# Reshaping an antibody interface on a cold-shock domain protein

The antibody Fv covered a surface of strands, an adjoining loop and a short helical turn on a CSD (cold-shock domain)-containing protein from unclassified Gemmatimonadota. Aromatic and aliphatic side chains lay there among charged ones.

Target sequence: MRFMGTVKWFDPIRGLGVIGLAGGATDCLVDHSALRGTVCNPLAAGETVEFGVIQFGASTAARDVIRLGFSLVPTTIEEG

Starting antibody: VH: QVQLQQWGAGLLKPSETLSLTCAVYGVSFSSSDRYWIRQPPGKGLEWIGEILPNGKTLYNPSLKSRVTISVDTSKNQFSLKLSSVTAADTAVYYCARFPSAGKILLDLLEDIWGQGTMVTVSS VL: DIQMTQSPSSLSASVGDRVTITCRASQSVSRFLNWYQQKPGKAPKLLIYAATFLQSGVPSRFSGSGSGTDFTLTISSLQPEDFATYYCQQFPGYYRTFGQGTKLEIK

Predicted starting complex, target first:
Amino acid sequence: MRFMGTVKWFDPIRGLGVIGLAGGATDCLVDHSALRGTVCNPLAAGETVEFGVIQFGASTAARDVIRLGFSLVPTTIEEG
Amino acid sequence: QVQLQQWGAGLLKPSETLSLTCAVYGVSFSSSDRYWIRQPPGKGLEWIGEILPNGKTLYNPSLKSRVTISVDTSKNQFSLKLSSVTAADTAVYYCARFPSAGKILLDLLEDIWGQGTMVTVSS
Amino acid sequence: DIQMTQSPSSLSASVGDRVTITCRASQSVSRFLNWYQQKPGKAPKLLIYAATFLQSGVPSRFSGSGSGTDFTLTISSLQPEDFATYYCQQFPGYYRTFGQGTKLEIK
């Protein structure tokens, strides 16, 4: 099963961060090595991703992460 | 089952070089962060440095001029050298590994520590 | 350098109590903060990773919260085996720093 979410934060030095699921439910850990394909740039806060999940300790982690190239976060210019 | 075993000389004279080795048994070595941490008797923890999965080393700035952490991947070992020791370097030294998230489904998801080595620097 | 200050330095509590230990960073560390438990004569054990994520084998009575500069470790119902010293550790950037520790004694 795959999910869509937003990168909440990412540490580019250690290659580790957190993805928040769409709808604000549960956070998942993410490792840079979980990104699909050849990846040159670290994940960035606000980035939208699609991913699978696996058990990581008592928590969950993202796997097979795909960068979607758009943001789900509204901007002040486009607020209705 | 993952285990870490550590060894090295526990009694040094001032100005000598501390040298400790940590061996990893049971699982892949390269999928984890590998650490050296020390604790003076009766005091708190101090991070010495680490090796990231990509091989990059990071060091505590207060120790950086005297510390080297290295890897022997063929033996699944990593080591600590701390030069020019003084009595202030007397401590229990621990090696540790932490799993990386994401790709390692069957790897251990908990931190694994060596047994600790008491290092005493005599006067 | 980032300094980590824990509060309190020590405390005593009874089995069943809710215990709260705090950690303050001298500058923002975002969510890059771990919590460790150490029993006398033993190596430390990671409890909480990145402010809120429980490590494998850690009982659910432990929880972590906070972001930025103020972080909290909570034990919801203290057990006899929770007697230990607790450390926070920040890890953003190129190095890690531990707090000075909080010794938890069971009454």
């Amino acid at each position: 099963m795959r999910f869509m979410g937003t990168v909440k934060w990412f540490d580019p030095i250690r290659g580790l961060g957190v993805i928040g699921l769409a709808g604000g439910a549960t956070d998942c850990l993410v490792d840079h090595s979980a990104l699909r394909g050849t990846v040159c740039n670290p994940l960035a806060a606000g980035e939208t991703v699609e991913f699978g999940v696996i058990q990581f300790g008592a928590s969950t982690a993202a796997r097979d992460v795909i960068r979607l190239g758009f943001s789900l976060v509204p901007t002040t210019i486009e607020e209705g | 089952q993952v285990q870490l075993q550590q060894w090295g000389a526990g009694l040094l004279k001032p100005s000598e070089t501390l040298s400790l080795t940590c061996a990893v048994y049971g699982v892949s070595f390269s999928s984890s962060d590998r650490y050296w941490i020390r604790q003076p008797p009766g005091k708190g923890l101090e991070w010495i440095g680490e090796i990231l999965p990509n091989g990059k080393t990071l060091y505590n700035p207060s120790l950086k001029s005297r510390v080297t952490i290295s890897v022997d991947t063929s033996k699944n070992q990593f080591s600590l050298k701390l030069s020019s020791v003084t009595a202030a370097d007397t401590a229990v030294y621990y090696c540790a590994r932490f799993p990386s998230a994401g790709k390692i489904l069957l790897d251990l998801l908990e931190d694994i520590w060596g047994q600790g080595t008491m290092v005493t620097v005599s006067s | 350098d980032i300094q980590m200050t824990q509060s309190p330095s020590s405390l005593s509590a009874s089995v069943g109590d809710r215990v709260t230990i705090t950690c303050r960073a001298s500058q923002s560390v975002s969510r890059f903060l771990n919590w460790y438990q150490q029993k006398p004569g033993k190596a430390p054990k990671l409890l909480i990773y990145a402010a809120t994520f429980l490590q494998s084998g850690v009982p659910s009575r432990f929880s972590g919260s906070g972001s930025g500069t103020d972080f909290t470790l909570t034990i919801s119902s203290l057990q006899p085996e929770d007697f230990a010293t607790y450390y926070c550790q920040q890890f953003p950037g190129y190095y890690r720093t531990f707090g000075q520790g909080t010794k938890l004694e069971i009454k």

At the outset, the light chain covered target Trp9 and the strands around Leu29, while heavy-chain CDR-H3 reached target Asp31, Ser33 and Phe56. Both chains met the target loop bearing Ile13 and Arg14. Numbering is sequential along each chain.

All structures and outcomes were computed, not measured, with each effect judged by comparing the scores of predicted interfaces. Every step started from the baseline, the best design so far, and combined replacements whose individual effects could only be inferred.

## CDR-H3 and the strand bearing target Asp31

Step 1, heavy-chain P53Y and A101L with light-chain R31E, was predicted to be beneficial and became the baseline. Heavy-chain Tyr53 reached target Arg14, Gly15 and His32, where proline had made no lasting contact. Heavy-chain Leu101 kept alanine's contact with target Leu29 and added packing and a backbone hydrogen bond to Asp31. Light-chain Glu31 lay against target Trp9, as arginine had, but also hydrogen-bonded to it. Fuller packing and new polar contacts probably both contributed.

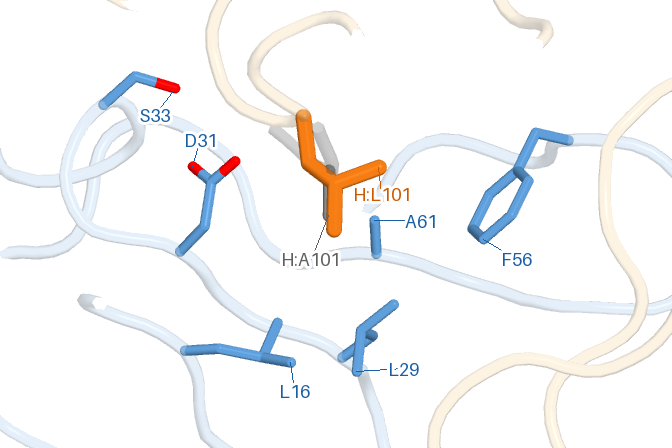
Heavy-chain A101L is shown with the old side chain gray, the new one orange, and target residues including Leu29 and Asp31 blue. The close-ups each come from a single predicted structure, whose polar contacts are dashed; the text goes by what most predictions agree on, which may be fewer bonds.

Heavy-chain L101M with light-chain G93A and Y95S, in step 2, was inferior by the score and was dropped. Methionine added a contact with target Phe56, while serine lost tyrosine's faint touch on target Arg14. Light-chain Ala93 met target Ile13 but gave up glycine's backbone hydrogen bonds to Asp11 and Arg14, perhaps because a methyl group restricted the loop's shape.

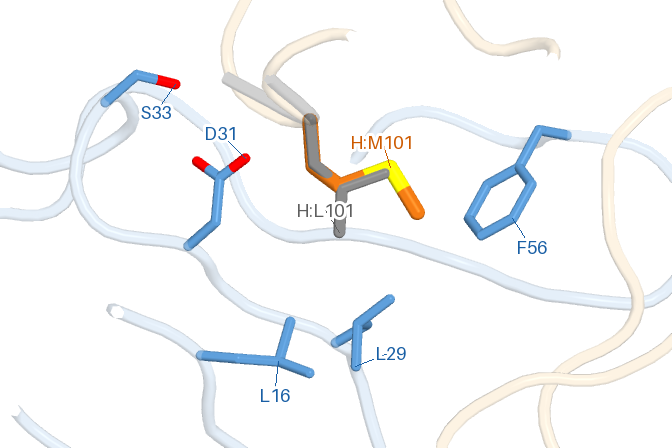
Heavy-chain L101M is shown with target Leu29, Asp31 and Phe56.

Step 3 paired heavy-chain L101D with light-chain F91N and was predicted to be deleterious, so the baseline stood. Aspartate lost leucine's hold on target Leu29 and Asp31, only grazing His32. Asparagine kept the backbone bond to target Arg14 but lost the ring's packing against Arg14 and Leu16. Both replacements removed nonpolar surface, and target Asp31 may also have repelled the new carboxylate.

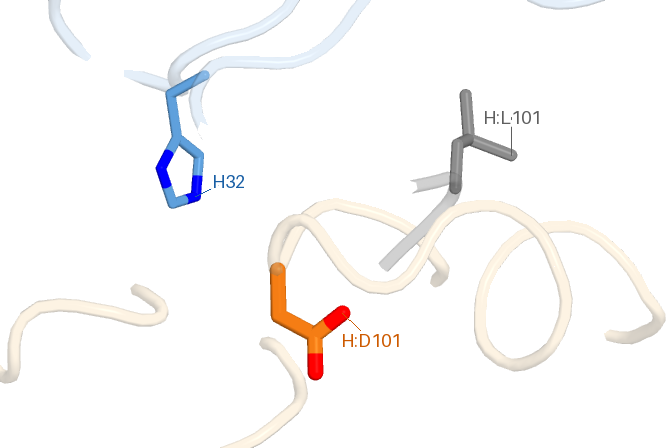
Heavy-chain L101D is shown near target His32, with the old binder overlaid on the new pose.

## The light chain around target Trp9

In step 4, light-chain S30T, F32P and Y95S proved superior by the score and were carried forward. Threonine brushed target Trp9, and proline kept phenylalanine's contact with that ring while losing target Asp11. Light-chain Ser95 made a backbone hydrogen bond to target Arg14 that it had not made in step 2. Light-chain Glu31, however, lost its hydrogen bond and approached the like-charged target Asp11, so the contacts explained the gain only partly.

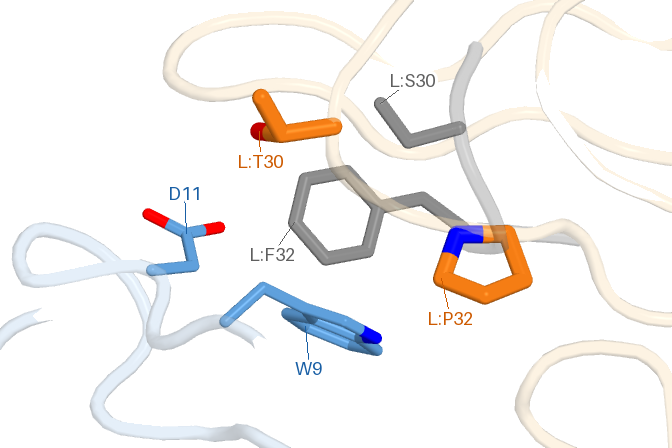
Light-chain F32P and S30T are shown with target Trp9 and Asp11.

Step 5 brought heavy-chain L105Q and light-chain P92Y, which were predicted to be beneficial and joined the baseline. Heavy-chain position 105 had no stable target contact either way, and the tyrosine merely exchanged proline's glancing contact with target Arg14 for one with Asp11. The benefit may have been indirect: light-chain Thr30 settled against target Trp9, while light-chain Glu31 regained its bond to that residue and moved clear of target Asp11.

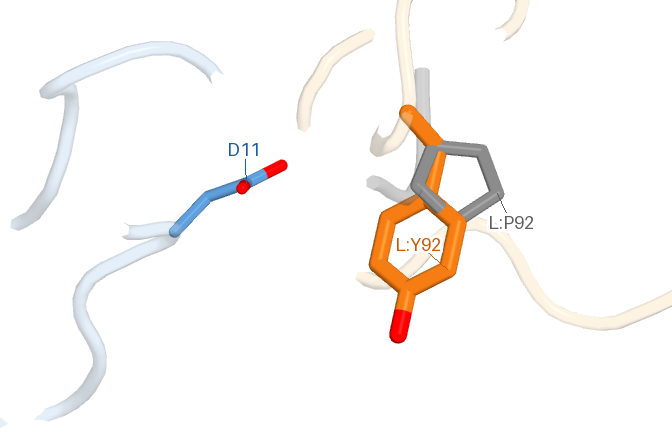
Light-chain P92Y is shown beside target Asp11.

Heavy-chain L106I with light-chain A50D and T52I made step 6 far inferior by the score, and none was kept. Heavy-chain Ile106 lost leucine's packing against target Ile54, and light-chain Ile52 lost a faint contact with target Ser59. Light-chain Asp50 pressed against target Trp9 and Leu29, while light-chain Thr30 and Glu31 let go of the tryptophan. Placing a charge against these nonpolar side chains probably carried a desolvation cost.

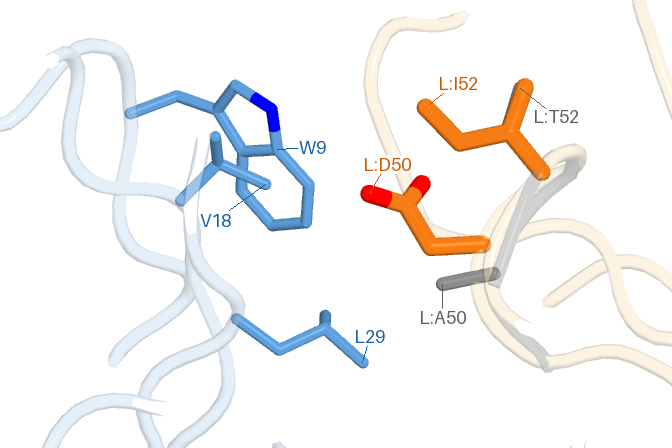
Light-chain A50D and T52I are shown with target Trp9, Val18 and Leu29.

## Target Phe56, the Arg14 loop and their neighbours

Step 7 combined heavy-chain L58T and L109R with light-chain S95G; it was predicted to be deleterious and was discarded. Arginine lost leucine's packing against target Phe56, and threonine lost a marginal contact with target Arg14. Glycine preserved serine's backbone bond to target Arg14, though it may have loosened the loop.

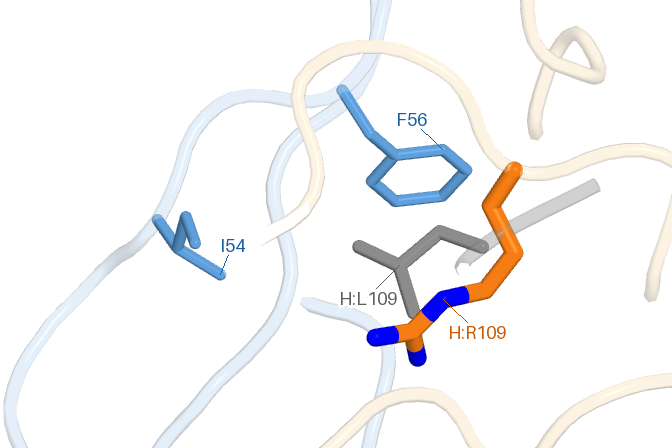
Heavy-chain L109R is shown with target Ile54 and Phe56.

In step 8, heavy-chain Y53F with light-chain Y49F and F91L was inferior by the score, leaving the baseline unchanged. Heavy-chain Phe53 retained tyrosine's packing, but both new light-chain residues lost contact with target Leu16. Target Arg14 also lost its salt bridge to heavy-chain Glu50 and its backbone bonds from light-chain positions 91, 93 and 95. These conservative-looking replacements thus seemed to unsettle a whole polar network.

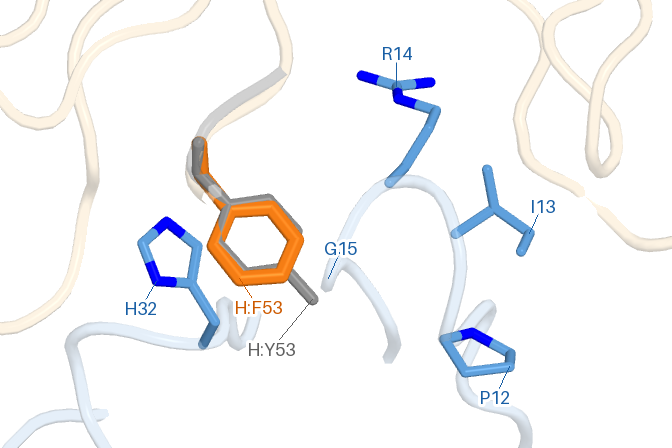
Heavy-chain Y53F is shown with target Arg14, Gly15 and His32.

Light-chain P32F and Y92L, in step 9, were predicted to be deleterious and were set aside. The restored phenylalanine added target Asp11 to its contact with Trp9, while leucine made no lasting contact. Light-chain Thr30 left target Trp9, and light-chain Gly93 no longer bonded to target Asp11. The extra bulk may have cost the neighbours more than it contributed.

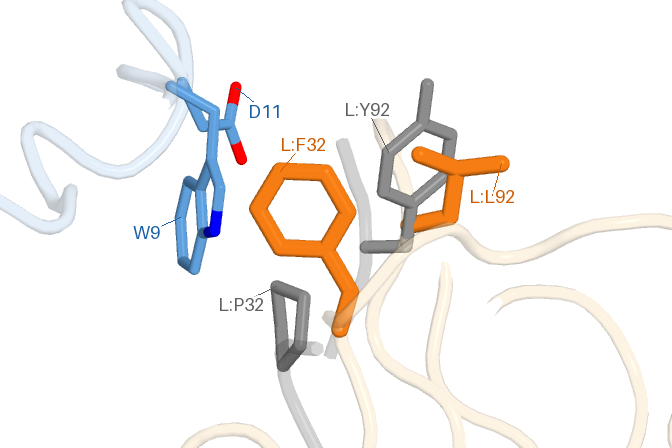
Light-chain P32F and Y92L are shown with target Trp9 and Asp11.

Step 10 introduced heavy-chain Y53P and L106A with light-chain R96V. It was inferior by the score and was not adopted. Proline surrendered tyrosine's contacts with target Arg14, Gly15 and His32, and alanine fell short of target Ile54. Valine removed a positive charge near target Arg14, but any relief was apparently outweighed by the lost packing.

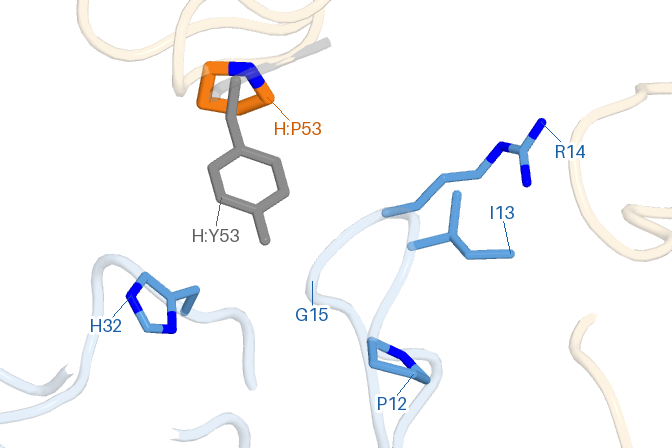
Heavy-chain Y53P is shown with target Arg14, Gly15 and His32.

Heavy-chain S31N and Y53G were predicted to be deleterious in step 11, and the baseline held. Asparagine lost serine's backbone hydrogen bond to target His32, which glycine only skimmed, and light-chain Phe91 lost its bond to target Arg14. Together with step 10, this suggested that heavy-chain position 53 needed a side chain large enough to span the target's loop and helical turn.

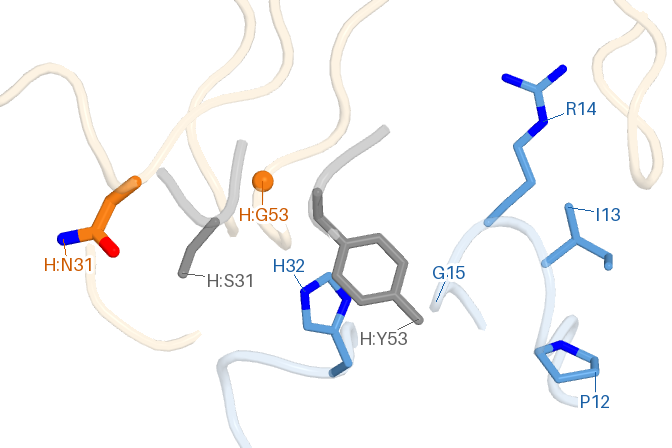
Heavy-chain Y53G and S31N are shown with target Arg14, Gly15 and His32.

## The strand face around target Leu29

Step 12, light-chain Y49R and S95T, was predicted to be neutral and was not carried forward. Arginine kept tyrosine's contact with target Leu29, plausibly through its aliphatic stem, but lost Leu16. Threonine preserved the backbone bond to target Arg14. New packing elsewhere, against target Trp9, Ile13 and Arg14, may have balanced the loss.

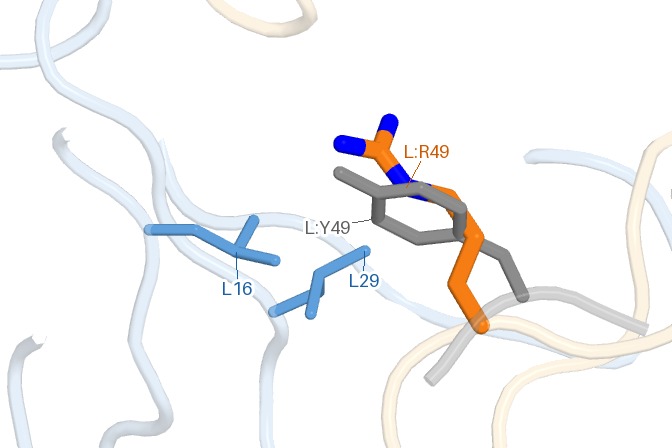
Light-chain Y49R is shown with target Leu16 and Leu29.

With heavy-chain G102L and L109R and light-chain V29I, step 13 was superior by the score and became the baseline. Heavy-chain Leu102 exchanged glycine's backbone bond to target Ser33 for one to Asp31 and lay along Leu29, Val30 and Asp31, a plausible source of the gain. Heavy-chain Arg109 maintained contact with target Phe56, unlike in step 7. Light-chain Ile29, like valine, had no stable target contact, but nearby light-chain Glu31 gained a salt bridge to target Lys8 while approaching the like-charged target Asp27.

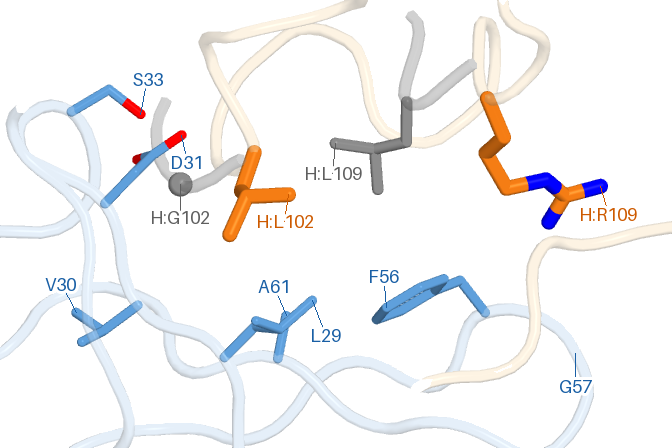
Heavy-chain G102L and L109R are shown with target Leu29, Val30, Asp31 and Phe56.

## The loops flanking target Trp9 and Arg14

Step 14 paired heavy-chain L106A with light-chain P32L, was predicted to be strongly deleterious, and was dropped. Alanine again lost target Ile54. Leucine still touched target Trp9, but light-chain Thr30 did not, and both the salt bridge to target Lys8 and the bond from heavy-chain Leu102 to target Asp31 disappeared. Proline's rigidity may have been positioning its neighbours, which would also fit step 9.

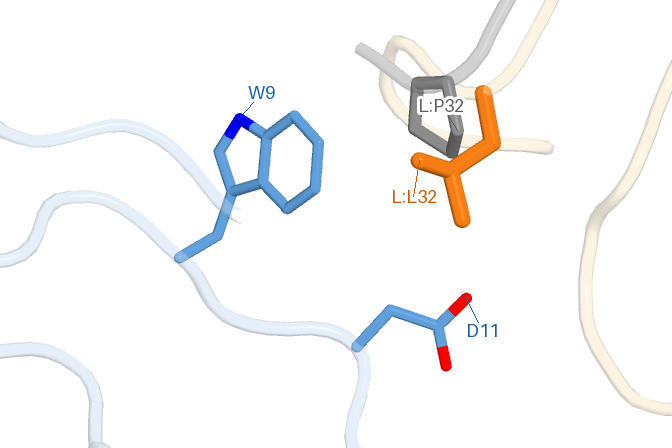
Light-chain P32L is shown with target Trp9 and Asp11.

Heavy-chain E50Q and R109S with light-chain T30R, in step 15, were far inferior by the score and were rejected. Neutral glutamine could not keep glutamate's salt bridge to target Arg14, and a substitute bridge from heavy-chain Asp33 did not rescue the design. Serine lost target Phe56, and the new arginine lost target Trp9. Disturbing these separate sites at once probably accounted for the size of the drop.

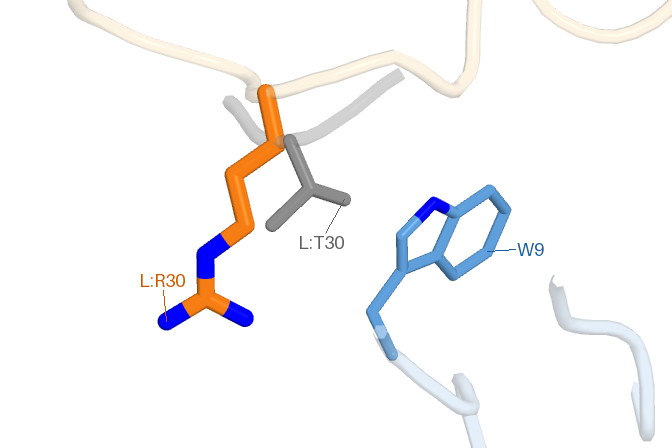
Light-chain T30R is shown with target Trp9.

Step 16 combined heavy-chain Y53F with light-chain Y94L and S95F, a set predicted to be deleterious and not retained. Heavy-chain Phe53 kept target Arg14 and His32 but lost Gly15. Light-chain Leu94 stayed against target Ile13 and gained a backbone bond to Arg14, whereas light-chain Phe95 lost its own. Backbone bonds to target Asp11 and Asp31 also vanished, suggesting a wider shift in fit.

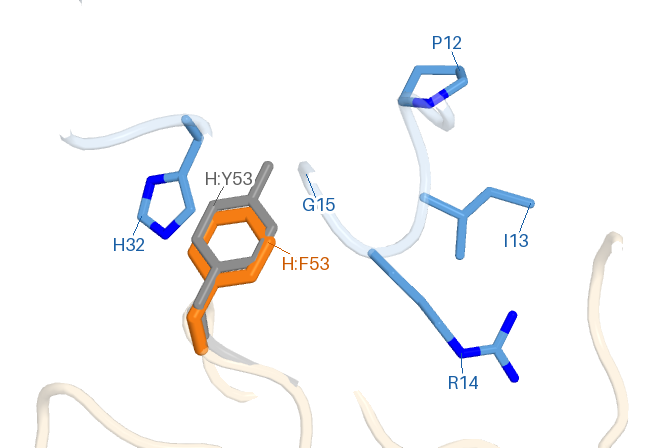
Heavy-chain Y53F is shown beside target Pro12 through Gly15 and His32.

## The whole interface

The best design was the baseline from step 13, far superior to the start by the score and with a confidently predicted interface. It carried heavy-chain P53Y, A101L, G102L, L105Q and L109R, and light-chain V29I, S30T, R31E, F32P, P92Y and Y95S.

Final antibody: VH: QVQLQQWGAGLLKPSETLSLTCAVYGVSFSSSDRYWIRQPPGKGLEWIGEILYNGKTLYNPSLKSRVTISVDTSKNQFSLKLSSVTAADTAVYYCARFPSLLKIQLDLREDIWGQGTMVTVSS VL: DIQMTQSPSSLSASVGDRVTITCRASQSITEPLNWYQQKPGKAPKLLIYAATFLQSGVPSRFSGSGSGTDFTLTISSLQPEDFATYYCQQFYGYSRTFGQGTKLEIK

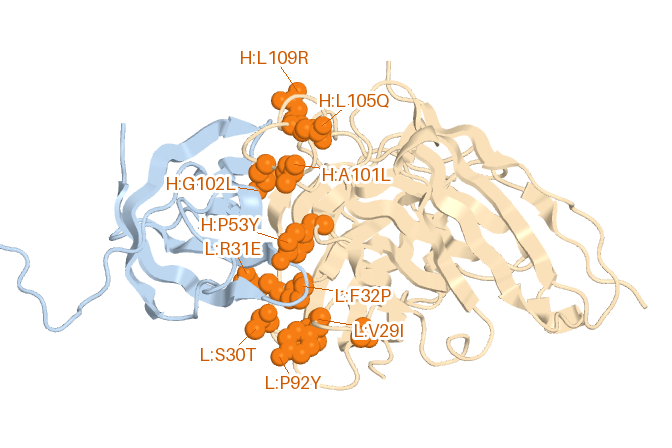
The final complex is shown with the target pale blue, the binder pale orange, and side chains that differ from the start as orange spheres.

The predictions favored enclosing target Arg14 with an acid at heavy-chain 50, aromatic rings at heavy-chain 53 and light-chain 91, and backbone bonds from a CDR-L3 with glycine at 93 and serine or threonine at 95. Around target Trp9, they favored light-chain Thr30, Glu31 and Pro32 together.

On the strands, the preferred design placed heavy-chain leucines 102 and 106 against target Leu29 and Ile54 respectively, and a long side chain at heavy-chain 109 against target Phe56. Light-chain Phe53 covered a broad patch around target Leu29 but was never varied.

The changes to avoid, each judged only in combination, were aspartate at heavy-chain 101 or light-chain 50, neutralizing heavy-chain Glu50, shrinking heavy-chain Tyr53 or Leu106, and enlarging light-chain Pro32 or Gly93. Overall, the predictions favored added packing that left the polar network around target Arg14 intact.